Mutational analysis of a minibinder designed against FtsE

An asparagine that offers both its side-chain amide and its backbone for hydrogen bonding marks the site studied here on FtsE, a bacterial ATP-binding protein involved in cell division. It lies in a loop, and the surrounding surface combines leucines, a phenylalanine and several arginines. An 88-residue minibinder against this site was varied by a script, each mutant being built on and compared with the best design so far, termed the baseline. All structures and binding effects described here were predicted, and none was measured.

Target sequence: MENLQTAPMIALNAIAKRYPGPSRDSAVVEALSNIDLTIAEGEIFGIIGKSGAGKSTLIRCINLLERPSAGQVVVAGRDLTSLSDAELRAARREIGMIFQHFNLLANRTVFANVALPLELAGVPRAEIAARVDPLLELVGLAAQRDRYPSQLSGGQKQRVGIARALASRPKVLLCDEATSALDPETTRSILALLRDINRRLKLTIVVITHEMQVIKDLCDRVAVLDHGRIVESGRVFEVFTSPTQPMTKTLIADVIGHELPEGLLERLAQPHLQKGGQVVRLFFTGASADAPLMSALTRQFGLDVNILHGQIDEIQGEPFGSLLVLLEGDVANRQDALTWLDQQGIRTEVVNVA

Starting binder sequence: MEKEKIIVRVDDKEIVIDPDDSVVDLLDVFRDLNYSPSFYEGEIVFELLDDSDDDGSTTFKIGDKVVRISGDDLSKYKNLKEFLKKLR

A model of the two together, with the target as the first chain:
Amino acid sequence: MENLQTAPMIALNAIAKRYPGPSRDSAVVEALSNIDLTIAEGEIFGIIGKSGAGKSTLIRCINLLERPSAGQVVVAGRDLTSLSDAELRAARREIGMIFQHFNLLANRTVFANVALPLELAGVPRAEIAARVDPLLELVGLAAQRDRYPSQLSGGQKQRVGIARALASRPKVLLCDEATSALDPETTRSILALLRDINRRLKLTIVVITHEMQVIKDLCDRVAVLDHGRIVESGRVFEVFTSPTQPMTKTLIADVIGHELPEGLLERLAQPHLQKGGQVVRLFFTGASADAPLMSALTRQFGLDVNILHGQIDEIQGEPFGSLLVLLEGDVANRQDALTWLDQQGIRTEVVNVA
Amino acid sequence: MEKEKIIVRVDDKEIVIDPDDSVVDLLDVFRDLNYSPSFYEGEIVFELLDDSDDDGSTTFKIGDKVVRISGDDLSKYKNLKEFLKKLR
Repeated sequence: MENLQTAPMIALNAIAKRYPGPSRDSAVVEALSNIDLTIAEGEIFGIIGKSGAGKSTLIRCINLLERPSAGQVVVAGRDLTSLSDAELRAARREIGMIFQHFNLLANRTVFANVALPLELAGVPRAEIAARVDPLLELVGLAAQRDRYPSQLSGGQKQRVGIARALASRPKVLLCDEATSALDPETTRSILALLRDINRRLKLTIVVITHEMQVIKDLCDRVAVLDHGRIVESGRVFEVFTSPTQPMTKTLIADVIGHELPEGLLERLAQPHLQKGGQVVRLFFTGASADAPLMSALTRQFGLDVNILHGQIDEIQGEPFGSLLVLLEGDVANRQDALTWLDQQGIRTEVVNVA
Repeated sequence: MEKEKIIVRVDDKEIVIDPDDSVVDLLDVFRDLNYSPSFYEGEIVFELLDDSDDDGSTTFKIGDKVVRISGDDLSKYKNLKEFLKKLR
């Protein structure tokens, strides 16, 4: 039985982007190579990578501020790559953009800043308040309606920018480092707003950021760019808890917390802690997090289990974590236990002290 | 003292812009909204020909003159009023 609706909101088909080199004799710079990407309607999709990986080029190709050198861009079922410049400008108005810089007009009120795209679209003056006031409620700025940007915090300025981007009822919102200039508390507030907008409006959101915590907290799926290529993609939970690429492991290391304390490794080297046992690291995720691991190791395999270190975390309510344990008991029983753990979907890593 | 207003025309629609607004912020806002405005100060028309994100330069046509201004030079103007006066 087939689904009734499966068309992506954004489809990039074999996208490439090349620039002339920095000098006349330099080789052509290929900023993007053979990018295939789909983003579902109502999805929050993240794009990450090191500086220079092609992230900004990719987001600019989505709204064709940068025309790709090859391939096709489809947004909301419309092939943007086939449009004339005039048609493209009109189509891009269906795509909202949020940047790190606030870009507000200092001599317009909050209301007037949000109203600007409606004025430019020719919306009758009598209808503008009916369109803008609900947006101000949505972003929590109803009380600041008649204030000016100089009277706003950085977080409030960003909320004005978000409301303005939504004024034309876009189908897609592109966020290019939208929280990078904000302090952590303000960042969390803006991310909560973006999630609320996504849920209420079913708005498709694409997020470019170098801050992995933003991806962890906000995004449904993620793509990892490296040297202009997508090297890994999938659900944030899967990509972050079971990364397959070295680049991905490096990018997420600080937010997943798999590092052991330095002093712990030194204590594990002490002979009295390792007599008669084996130090093993257990990695568990959602489904495997429900297993009664300690009870099974003791009851089923007759092992003495000492928990040396543990860390449990969540990605958007889905649990994962690791335990570092000392397994003491018969060697055959320890091996049986490791086999059983693997069968339960629990990844194990024997800590090699020899 | 009463401020002179700048009229911005886009796709046959006109809006009023405060001449004390930052020219950089104004161009950035229109770029973000995907509009290419023409600015009117009285009968003088300042036609935006090119607003390149790549090198940050902006090109205007004023009657028979064509003026290209780098992003660094553009940021030196305090507001739209001073900027348009320099282009004349």

In the starting model, the binder's first helix laid Leu26, Val29, Phe30 and Leu33 against a target surface that included Leu105, Leu116, Pro117 and Leu120. In the loop before that helix, binder Asp21 hydrogen-bonded to the target asparagine, Asn107.

The first mutant combined Lys13→Asn in the second strand with Asp21→Glu, and was predicted to stabilize the complex. Asn13 kept the lysine's contact with target Gly122 and added a hydrogen bond to the backbone of Leu120. Glu21, one methylene longer than aspartate, reached target Leu105 and bonded to the backbone of both Ala106 and Asn107, although the bond to the Asn107 side chain disappeared, as did one from the backbone of binder Val16 to target Arg108. Either mutation could have supplied the gain, and both entered the baseline.

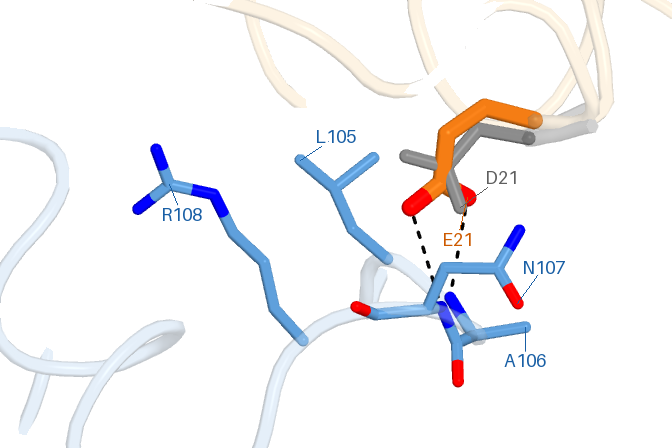
Asp21→Glu beside target Leu105 to Arg108, with the old side chain in gray, the new one in orange and target residues in blue. In every panel, a dashed line is a polar contact in that particular model; the text counts only contacts that most of the models share.

A predicted loss followed from Ile15→Val, Glu21→Phe and Ser36→Asn, which were discarded. Val15 still touched target Glu119 and Leu120, and position 36 remained peripheral. Phe21 lay against target Leu105, Asn107 and Arg108, but its ring could not replace the glutamate's hydrogen bonds, a plausible source of the loss. Binder Asp18 also parted from target Asn107.

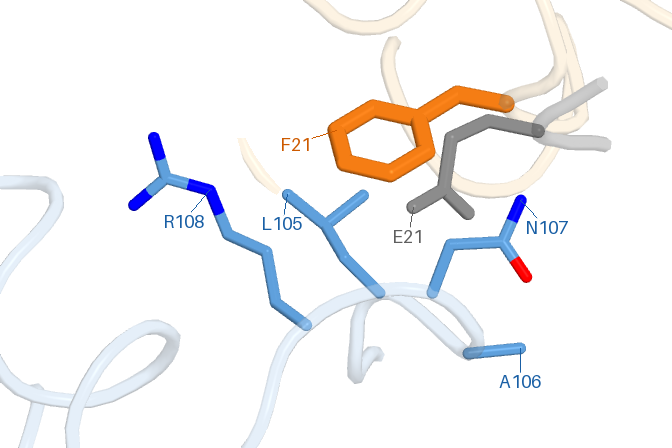
Glu21→Phe with target Leu105, Ala106, Asn107 and Arg108.

With Glu21→Asp, Leu26→His and Asp32→Lys, computed binding went down sharply, and the baseline stood. The binder could not be placed reliably, so only the old contacts offered clues. Histidine put a polar ring where leucine had met target Leu105, while lysine reversed the charge of a helix residue that had engaged target Phe99 and Asn103.

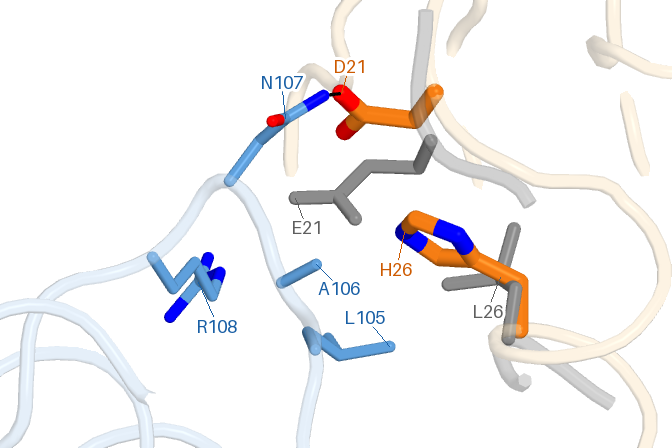
Glu21→Asp and Leu26→His with the target loop from Leu105 to Arg108.

Pairing Glu21→Asp with Asp32→Asn left predicted binding essentially unchanged, and neither was adopted. Asp21 recovered its original bonds to target Asn107, and binder Val16 its bond to target Arg108. Asn32 still met target Phe99 and bonded to Asn103. Aspartate thus seemed acceptable at position 21, pointing to His26 or Lys32 as the likelier cause of the preceding loss.

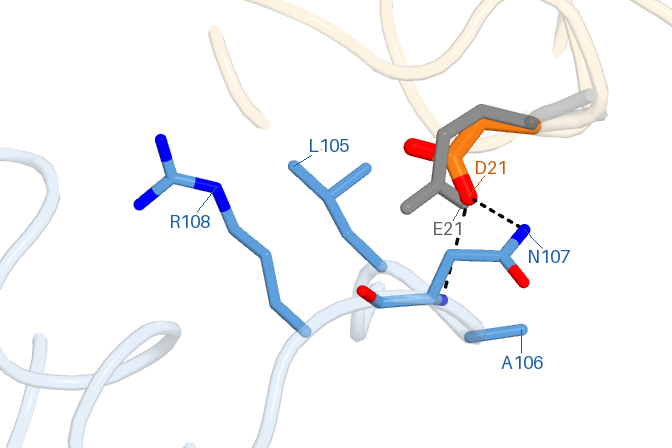
Glu21→Asp alongside target Leu105, Ala106, Asn107 and Arg108.

Ile15→Ala and Asn34→Gln gave a predicted gain and were carried forward. In the loop after the first helix, Asn34 had merely rested against target Arg92. The longer glutamine also reached target Met97 and hydrogen-bonded to Asn63 and the backbone of Ile95. Ala15 preserved the contacts with target Glu119 and Leu120, and its smaller size may have let the strand settle: binder Asn13 now leaned on target Leu120, binder Val16 bonded to target Arg108, and binder Asp11 formed a salt bridge with target Arg89. The two contributions could not be separated.

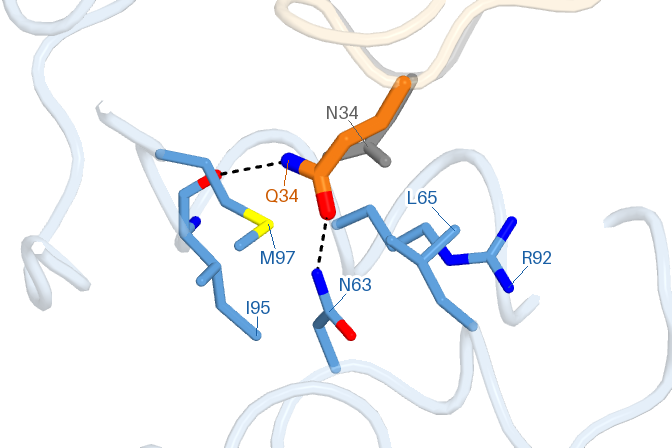
Asn34→Gln among target Asn63, Leu65, Arg92, Ile95 and Met97.

The combination of Glu21→Ile, Asp28→Glu and Asp32→Gln was predicted to destabilize the complex and was not kept. Ile21 touched only target Leu105, with no bonds to the loop backbone, while Glu28 met target Asn103 as before. In the baseline, binder Asp32 now formed a salt bridge with target Arg164, which neutral glutamine exchanged for hydrogen bonds to Asn103 and Arg164. Removing either carboxylate may have been costly.

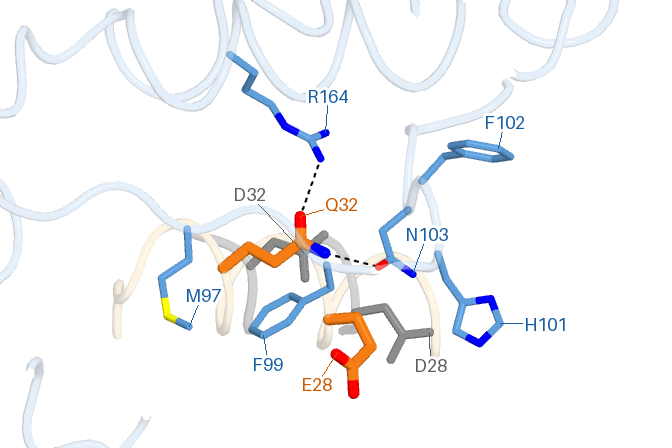
Asp32→Gln and Asp28→Glu near target Phe99, Asn103 and Arg164.

Computed binding went down with Ala15→Ile and Ile17→Leu, both in the second strand, so the baseline was retained. The larger residue at position 15 found no partners beyond target Glu119 and Leu120, and binder Asn13 no longer leaned on the latter. Leu17 lost a marginal contact with target Leu116. The result was consistent with a preference for a small residue at position 15, without isolating it.

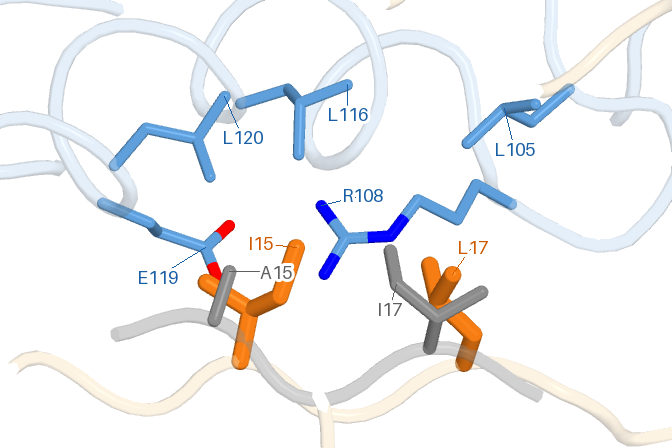
Ala15→Ile and Ile17→Leu with target Leu105, Arg108, Leu116, Glu119 and Leu120.

Val16→Ala with Glu21→Leu produced a large predicted loss and was rejected. Leu21 kept contact with target Leu105 but could not bond to Ala106 or Asn107. The backbone bond from position 16 to target Arg108 vanished, and binder Ala15 left target Glu119 and Leu120. Since alanine has the same backbone groups as valine, the strand had probably shifted.

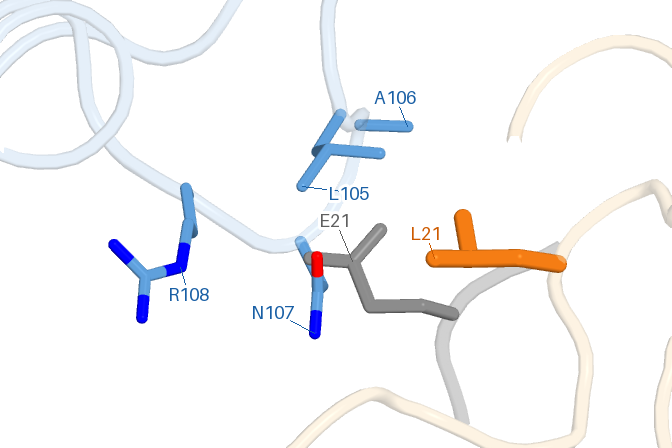
Glu21→Leu beside target residues Leu105 to Arg108.

The mutant carrying Glu21→Val and Arg31→Phe was predicted to destabilize the complex severely, and was set aside. On the helix, Phe31 made fuller contact with target Phe99 than arginine had, but the short, branched Val21 only grazed target Leu105 and Asn107. The aromatic contact apparently could not make up for the missing hydrogen bonds.

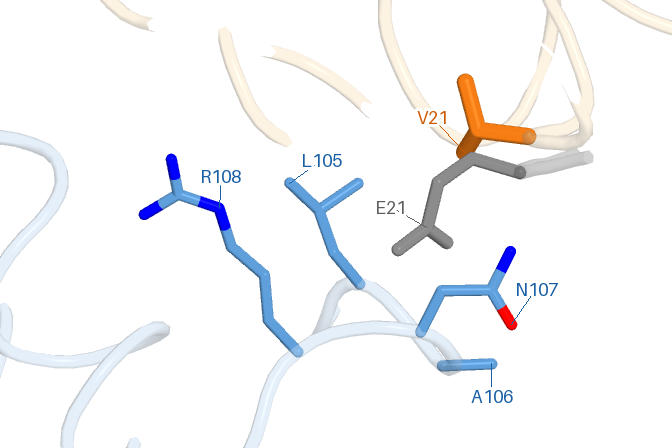
Glu21→Val with target Leu105, Ala106, Asn107 and Arg108.

Glu21→Lys and Tyr35→Arg sent computed binding steeply down, leaving the baseline in place. No dependable arrangement of the complex emerged. The mutations removed the carboxylate that had bonded to target Ala106 and Asn107 and the ring that had rested on target Leu120. Both also added positive charge, which may be unwelcome at a site bearing several arginines.

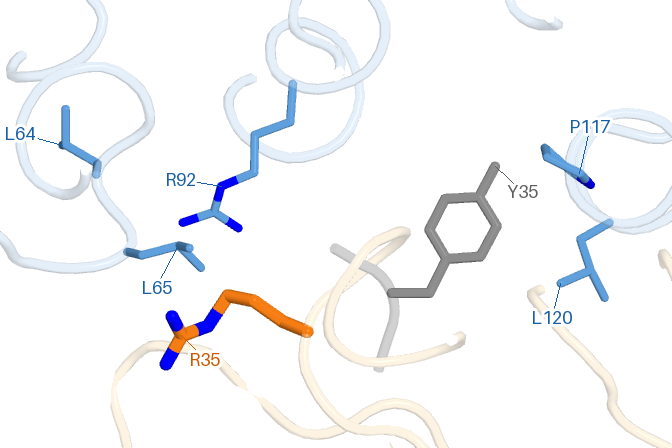
Tyr35→Arg with target Leu64, Leu65, Arg92, Pro117 and Leu120.

Computed binding went up with two helix mutations, Asp25→Gln and Asp32→Glu, which joined the baseline. Whereas Asp25 had scarcely reached the target, Gln25 hydrogen-bonded to the backbone of target Phe102 and Leu104. Glu32 kept the salt bridge with target Arg164, added contacts with Met97 and Ile98, and bonded to Asn103 and the backbone of Phe99. Elsewhere, binder Arg31 settled against target Phe99, and binder Asp54 against target Tyr19. Greater reach at one or both mutated positions probably brought polar groups within bonding distance.

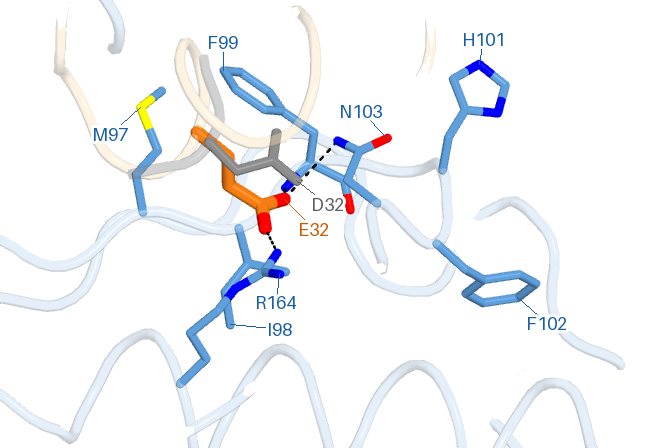
Asp32→Glu among target Met97, Ile98, Phe99, Asn103 and Arg164.

For Val16→Ile with Phe30→Trp, the outcome was a predicted loss, and neither was retained. Ile16 maintained the backbone bond to target Arg108, and Trp30 added target Leu116 to the existing contact with Leu120. These contacts did not explain the result, although the extra bulk may have fitted poorly.

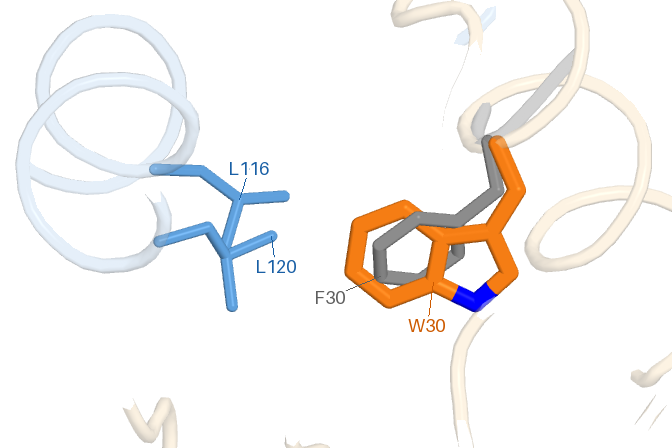
Phe30→Trp beside target Leu116 and Leu120.

Glu21→Lys together with Asp54→Glu was predicted to destabilize the complex greatly, and the pair was dropped. Lys21 made none of the glutamate's bonds and only brushed target Leu104, while position 54 moved from target Tyr19 to Pro20. Binder Gln25 and Leu26 lost packing against target Asn103 to Leu105, although binder Tyr35 gained a bond to the backbone of target Pro117. The pattern suggested that the start of the helix had loosened from the target loop.

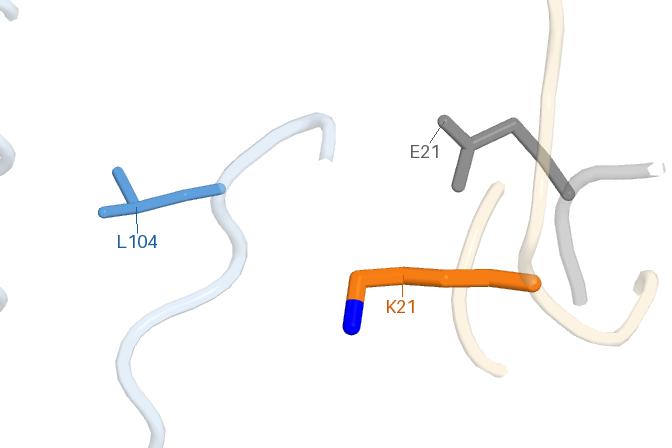
Glu21→Lys near target Leu104, with the old binder superimposed on the new pose.

A predicted gain accompanied Ser52→Phe, Asp53→Ala and Arg88→Lys, and all three passed into the baseline. None of these loop positions had held a persistent contact with the target, and afterwards only Phe52 approached it, skimming target Arg60 and Glu66. The contacts offered no clear explanation.

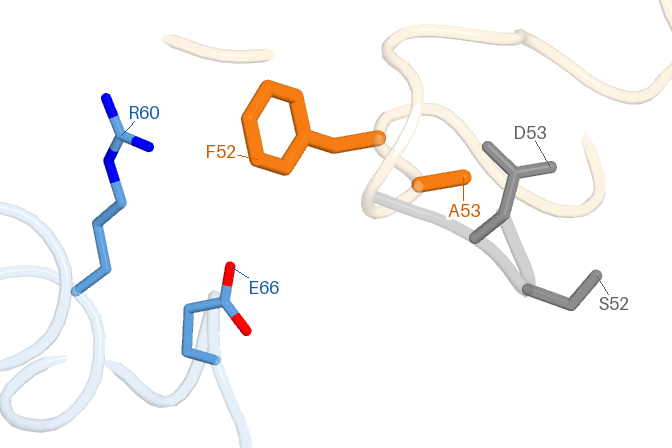
Asp53→Ala and Ser52→Phe with target Arg60 and Glu66, the old binder overlaid on the new pose.

Introducing Glu21→Ser and Gln25→Trp caused a large predicted loss, and the baseline was kept. The binder's position was too uncertain to assign new contacts. Both replaced residues had bonded to the target backbone between Phe102 and Asn107, and serine was perhaps too short, and tryptophan too bulky, to do the same.

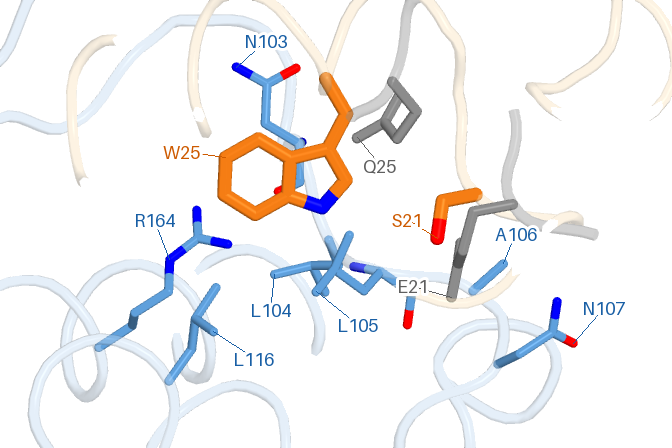
Gln25→Trp and Glu21→Ser with target Asn103 to Asn107, Leu116 and Arg164.

Computed binding fell far below the baseline with Glu14→Thr and Glu21→Pro, which were not adopted. Position 14, in the second strand, stayed at the fringe of target Glu119 and Leu120. Pro21, which has no polar side-chain group and restricts the backbone, touched only target Leu105. Binder Gln25 lost its hold on target Phe102 and Asn103, and binder Leu26 on target Leu105, suggesting a disturbance that spread into the helix.

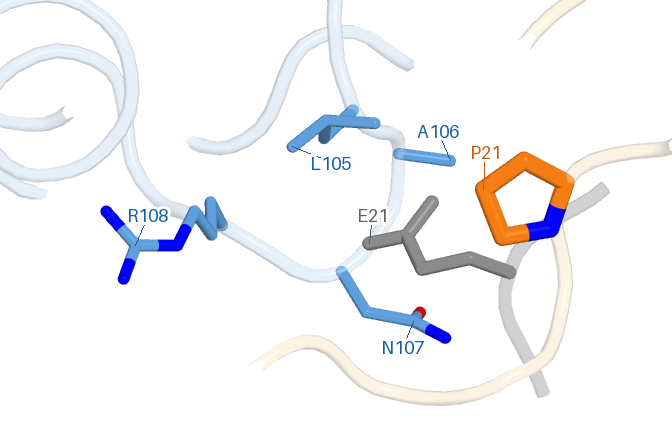
Glu21→Pro alongside target Leu105, Ala106, Asn107 and Arg108.

The best design overall was therefore the baseline completed by Ser52→Phe, Asp53→Ala and Arg88→Lys, which also carried Lys13→Asn, Ile15→Ala, Asp21→Glu, Asp25→Gln, Asp32→Glu and Asn34→Gln. Its predicted binding was far better than that of the starting design, and its interface was modelled with confidence.

Final binder sequence: MEKEKIIVRVDDNEAVIDPDESVVQLLDVFRELQYSPSFYEGEIVFELLDDFADDGSTTFKIGDKVVRISGDDLSKYKNLKEFLKKLK

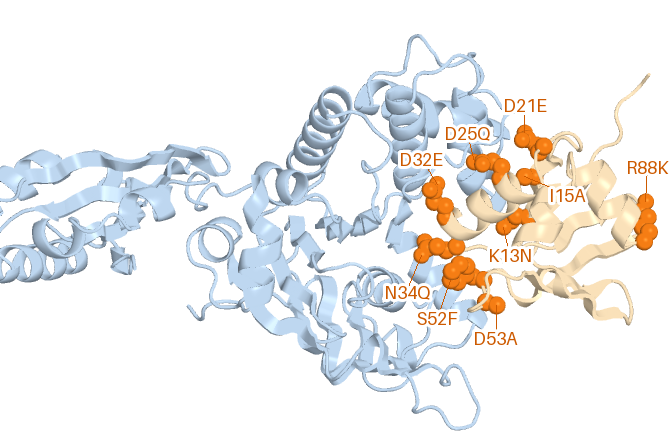
The whole final complex, with the target in pale blue, the binder in pale orange and side chains that differ from the start as orange spheres.

Taken together, the predictions favored a binder that surrounded a hydrophobic center with polar side chains able to reach the target's backbone. Binder Leu26, Val29, Phe30, Leu33 and Tyr35 covered the target surface around Leu105, Leu116 and Leu120. Position 21 was best served by glutamate or aspartate, probably because a carboxylate can accept hydrogen bonds from backbone amides around target Asn107. The favored designs placed glutamine at position 25 against target Phe102 and Leu104, glutamate at 32 against target Phe99, Asn103 and Arg164, and glutamine at 34 against target Asn63 and Ile95. Along the binder's second strand, they paired a polar Asn13 with a small Ala15 beside target Leu120.

The predictions disfavored every mutant with a non-acidic residue at position 21, as well as those bringing positive charge to positions 32 or 35, histidine to 26, or tryptophan to 25 or 30. Because mutations were always made in combination, these preferences remained inferences, best supported at position 21, where the pattern recurred with many different partners.